Biochemist: The target is a bacterial SCP2 domain-containing protein: MSASDTRKQILETIDRLLADVPAFRRLRLVLQVTLRARGGDAPIWRVELPARKVVREPAPDARLYVEMAREEFNRLAGAGFHDWAESFQRGRVRVTGDSAVVRLLGEVGRRALARAPAGRTSRAGAG

The starting antibody Fv, numbered sequentially along each chain, is: VH: QVQLQQSGPDVVRPGVSVKISCKGSGYNFKQAAMHWVKQSHAKSLEWIGVIAPALGYAKYNQKFKGKAAITVDKSSSTAYLELARLTSEDSAIYYCASIRRPTGIQYWGQGTSVTVSS VL: DIVLTQSPATLSVTPGDSVSLSCRASQTVGFDLHWYQQKSHESPRLLIKYVKTLESGIPSRFSGSGSGTDFTLSINSVETEDFGMYFCQQLDLGQWTFGAGTKLELK

Structural biologist: All structures and binding changes here come from a model's predictions, not from measurement.

Biochemist: How do you rate A to K at VH position 54 with L to Q at VL position 91: helps, hurts, or neutral?

Structural biologist: It hurts predicted binding badly. VH A54 has no steady target contact, while VL L91 rests against target R63. The variant cannot be placed reliably, so neither substitution can be singled out.

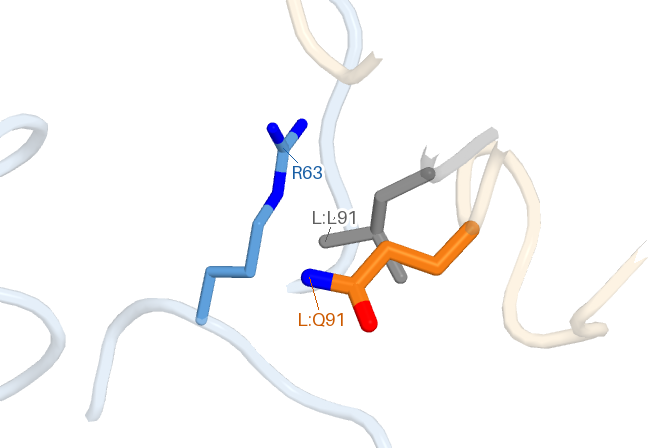
L to Q at VL position 91 beside target R63, with the old side chain gray, the new one orange and target residues blue. Only one of the repeated predictions is pictured each time, with dashes for its possible hydrogen bonds; the discussion ignores those that don't recur across predictions.

Biochemist: Does V to I at VH position 50, with D to T at VL position 92, reduce binding?

Structural biologist: Yes, predicted binding falls sharply. VH V50 touches target P60, and VL D92 forms a salt bridge with target R28. The new arrangement is uncertain, but threonine lacks the charge that bridge requires.

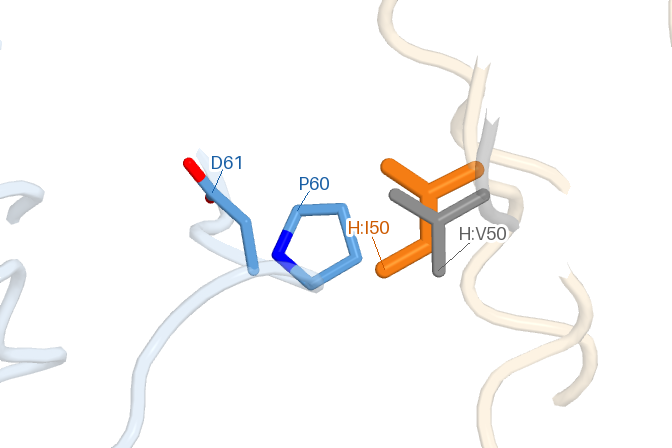
V to I at VH position 50, near target P60 and D61.

Biochemist: Do F to M at VL position 31 and L to V at VL position 93 strengthen or weaken the complex?

Structural biologist: They greatly weaken the modelled complex. VL F31 covers target V101 and L104, and VL L93 lies against target R28, L29 and V30. No dependable structure emerges, though the smaller replacements may cover those patches poorly.

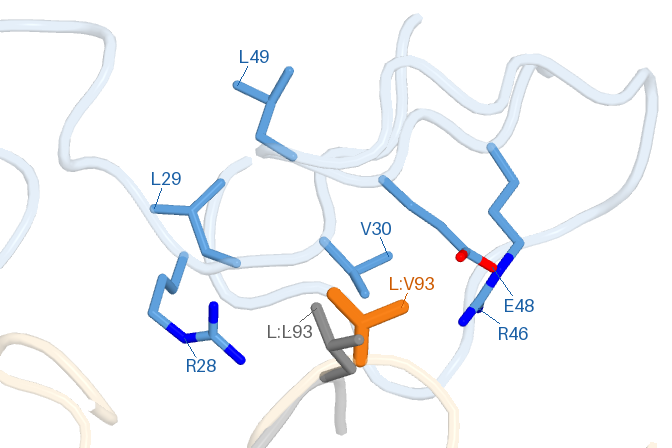
L to V at VL position 93, near target R28, L29, V30 and E48.

Biochemist: Rate D to N at VL position 32 with Y to M at VL position 50.

Structural biologist: It hurts, by prediction. VL D32 pairs with target R63, while VL Y50 hydrogen-bonds to target D98 and touches A100 and V101. The variant's contacts are unclear; losing the charge, the hydroxyl or the ring could each matter.

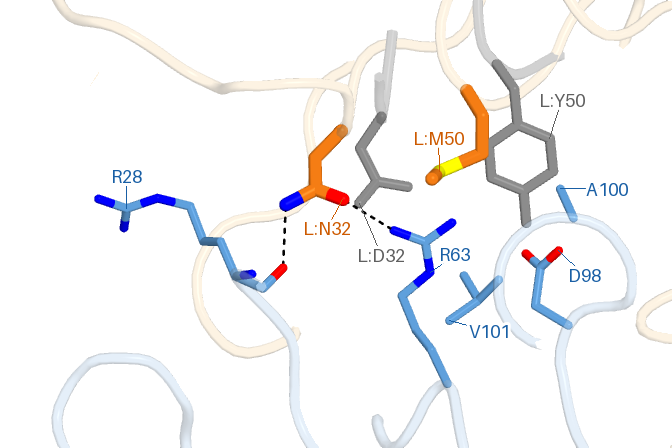
D to N at VL position 32 and Y to M at VL position 50, near target R63, D98, A100 and V101.

Biochemist: Does V to I at VH position 50, now with P to G at VH position 102, reduce binding?

Structural biologist: No, predicted binding increases, and both substitutions enter the running best. VH I50 keeps valine's contact with target P60. In CDR-H3, P102 only grazes target G97, D98 and S99, whereas G102 hydrogen-bonds through its backbone to S99. Glycine's flexibility and free amide may allow this, though isoleucine could contribute too. Its presence here also suggests that losing VL D92 is the second round's problem.

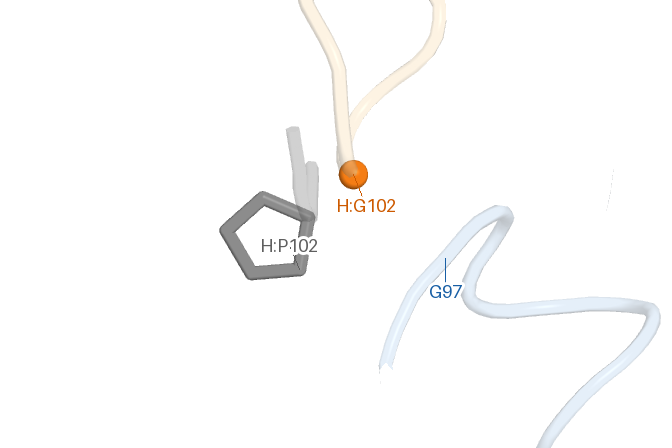
P to G at VH position 102, near target G97.

Biochemist: Does Y to K at VH position 57 strengthen or weaken the complex?

Structural biologist: It weakens it severely in the model. VH Y57 hydrogen-bonds to target E57 and lies across E57, P58 and P60. The lysine variant has no convincing placement. Although its charge complements glutamate, it probably cannot replace a ring against those prolines.

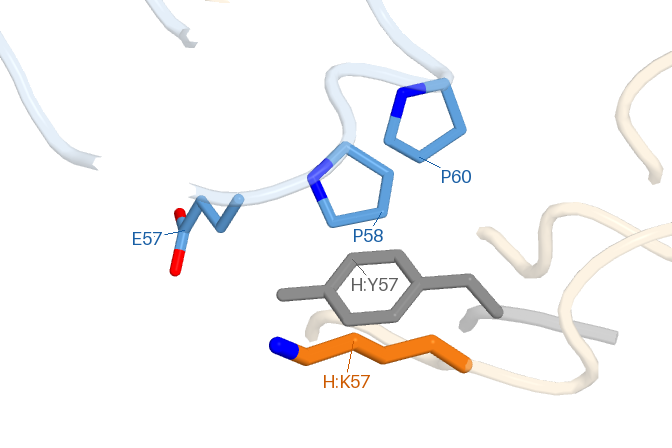
Y to K at VH position 57, near target E57, P58 and P60.

Biochemist: How would you rate L to A at VH position 55 with G to R at VL position 94?

Structural biologist: It is predicted to hurt greatly. VH L55 contacts target P58, and VL G94 just brushes target V30 and D61. The new geometry is unresolved, but alanine may sacrifice packing, and arginine may crowd the interface.

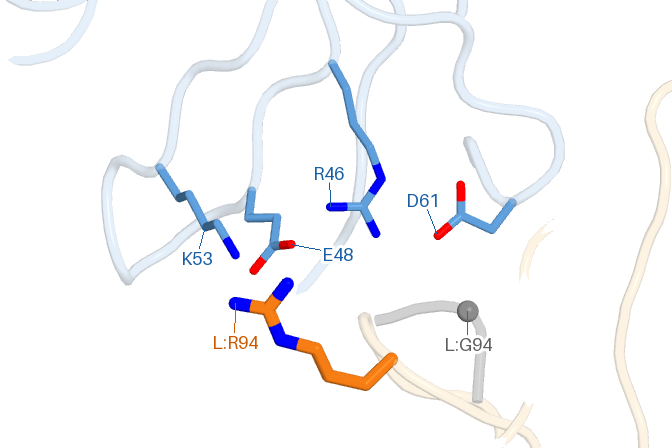
G to R at VL position 94, overlaid on the earlier design's pose, near target R46, E48, K53 and D61.

Biochemist: Does A to W at VH position 52, with G to S at VH position 102, reduce binding?

Structural biologist: Yes, expected binding drops steeply. VH A52 sits just within reach of target P60, and VH G102 bonds to target S99. Without a trustworthy structure, I can only suggest that tryptophan is too bulky or serine disturbs the loop.

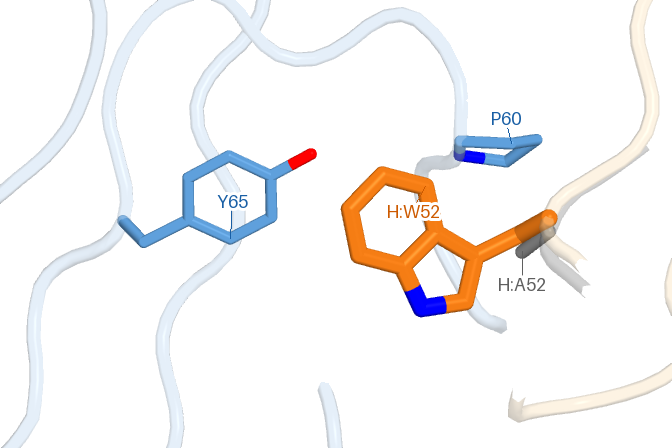
A to W at VH position 52, near target P60 and Y65.

Biochemist: Do Y to W at VH position 57 and L to Q at VL position 91 strengthen or weaken the complex?

Structural biologist: They weaken the predicted complex. VH W57 still meets target P58 and P60 but loses the hydrogen bond to E57. VL Q91 trades packing against target R63 for hydrogen bonds to R63 and the D61 backbone. VH K59 and R101 also lose contacts, so the gains may not cover the losses.

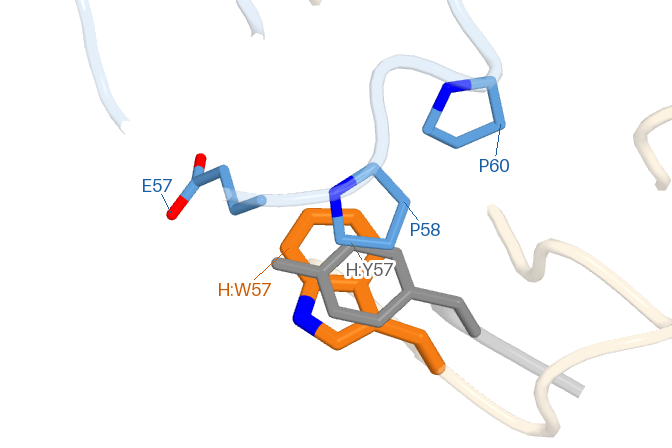
Y to W at VH position 57, near target E57, P58 and P60.

Biochemist: Rate A to R at VH position 33: helps, hurts, or neutral?

Structural biologist: It helps predicted binding and joins the running best. Alanine hardly reaches target P60, while arginine hydrogen-bonds to that backbone and to target Y65, also lying against the tyrosine. That reach seems to outweigh VL Y50 losing its hydrogen bonds to target R63 and D98.

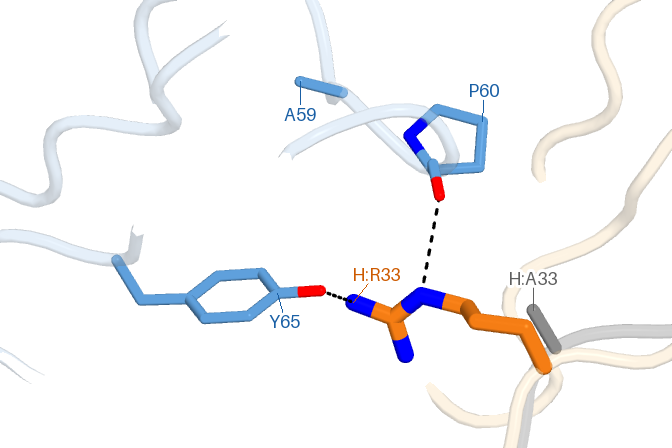
A to R at VH position 33, near target A59, P60 and Y65.

Biochemist: Does L to Y at VL position 91 reduce binding?

Structural biologist: Yes, the computed loss is large. Tyrosine keeps leucine's contact with target R63 and adds a hydrogen bond to the D61 backbone, while VL L93 loses target E48. These contacts do not explain such a drop; perhaps the site prefers a smaller, nonpolar side chain.

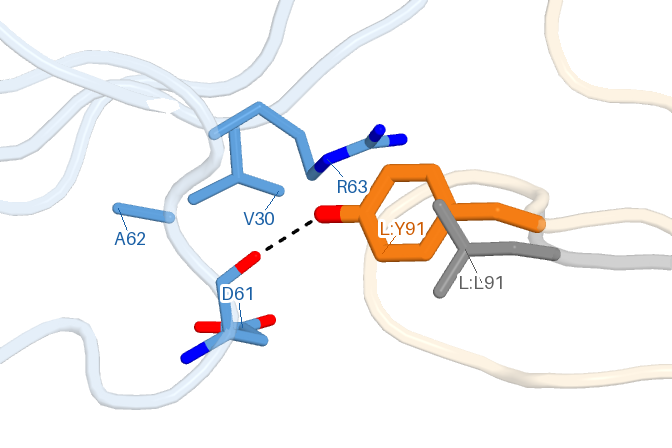
L to Y at VL position 91, near target V30, D61, A62 and R63.

Biochemist: Do A to M at VH position 52 and T to Y at VH position 103 strengthen or weaken the complex?

Structural biologist: The modelled complex is much weaker. VH M52 touches target P60 as alanine does, and VH position 103 merely shifts from skimming target S99 to skimming D98. However, VH G102 loses its bonds to target S99, and VH R101 its packing against target Y65, suggesting a disturbed CDR-H3.

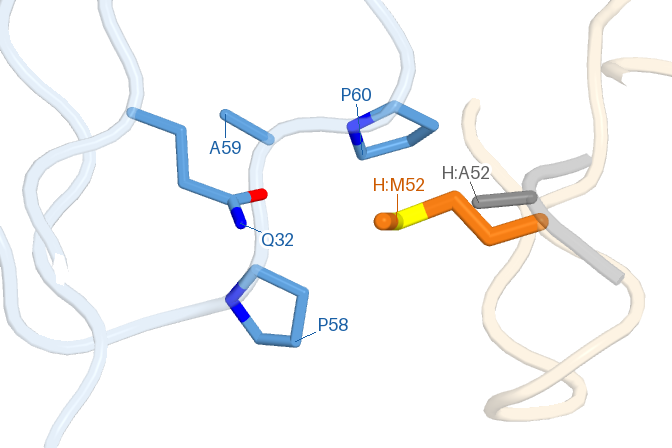
A to M at VH position 52, near target Q32, P58, A59 and P60.

Biochemist: What is your rating for L to N at VL position 93?

Structural biologist: It hurts heavily in the prediction. Leucine nestles against target R28, L29, V30 and E48, whereas asparagine makes only glancing contacts. A polar amide probably cannot replace that hydrophobic packing.

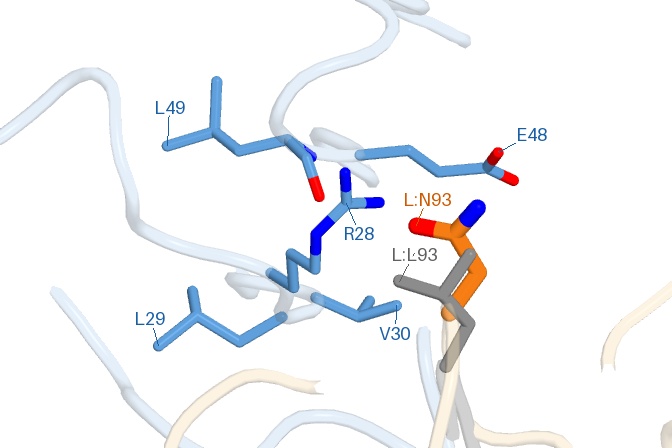
L to N at VL position 93, near target R28, L29, V30 and E48.

Biochemist: Does L to Y at VH position 55, with T to E at VL position 53, reduce binding?

Structural biologist: No, predicted binding rises, and both are kept. VH L55 by now only skims target Q32, I44 and P58, while tyrosine settles against I44 and P58. VH R33 gains a hydrogen bond to the target A62 backbone, though VH G102 loses one to target S99. VL position 53 has no steady contact either way, so the ring is the likelier contributor, but no round isolates it.

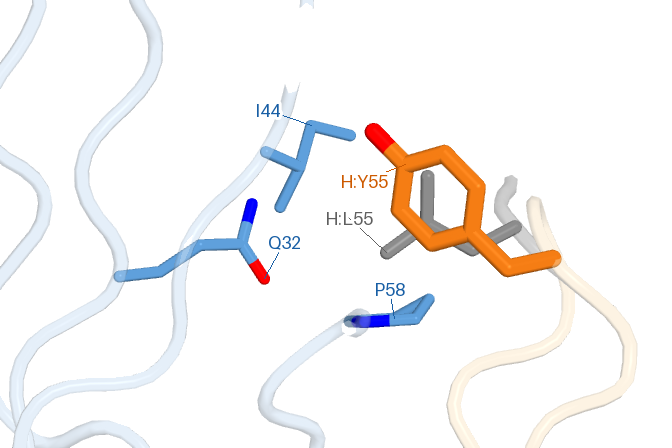
L to Y at VH position 55, near target Q32, I44 and P58.

Biochemist: Which design is best overall?

Structural biologist: That one, with a confidently modelled interface and far better predicted binding than the start. It carries VH R33, I50, Y55 and G102, plus VL E53: VH: QVQLQQSGPDVVRPGVSVKISCKGSGYNFKQARMHWVKQSHAKSLEWIGIIAPAYGYAKYNQKFKGKAAITVDKSSSTAYLELARLTSEDSAIYYCASIRRGTGIQYWGQGTSVTVSS VL: DIVLTQSPATLSVTPGDSVSLSCRASQTVGFDLHWYQQKSHESPRLLIKYVKELESGIPSRFSGSGSGTDFTLSINSVETEDFGMYFCQQLDLGQWTFGAGTKLELK

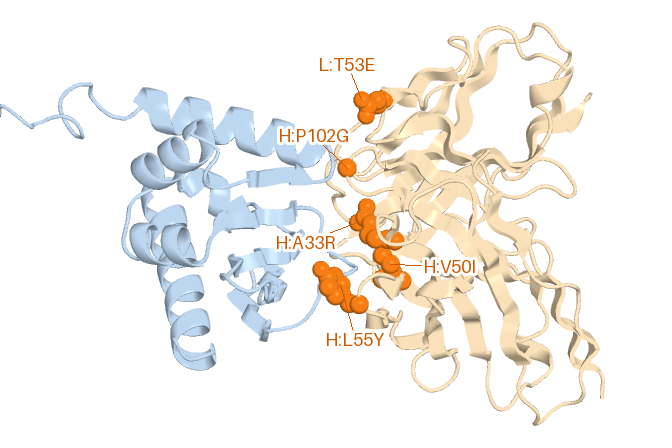
The whole final complex, with the target pale blue, the binder pale orange and side chains differing from the start as orange spheres.

Biochemist: What does this target want from a binder?

Structural biologist: The predictions favor covering the target loop around P58 and P60 with tyrosines at VH 55 and 57 and aliphatic side chains at VH 50 and 52, with VH K59 pairing with target E57. They favor arginine at VH 33, which ends up reaching target A62 and D98, and probably glycine at VH 102.

On VL, they favor leucines at 91 and 93, acids at 32 and 92 facing target R63 and R28, and aromatics at 31 and 50 against the target helix around A100. The clearest things to avoid are lysine at VH 57, tyrosine at VL 91 and asparagine at VL 93. Extra bulk at VH 52 also looks risky, though that evidence comes only from paired substitutions.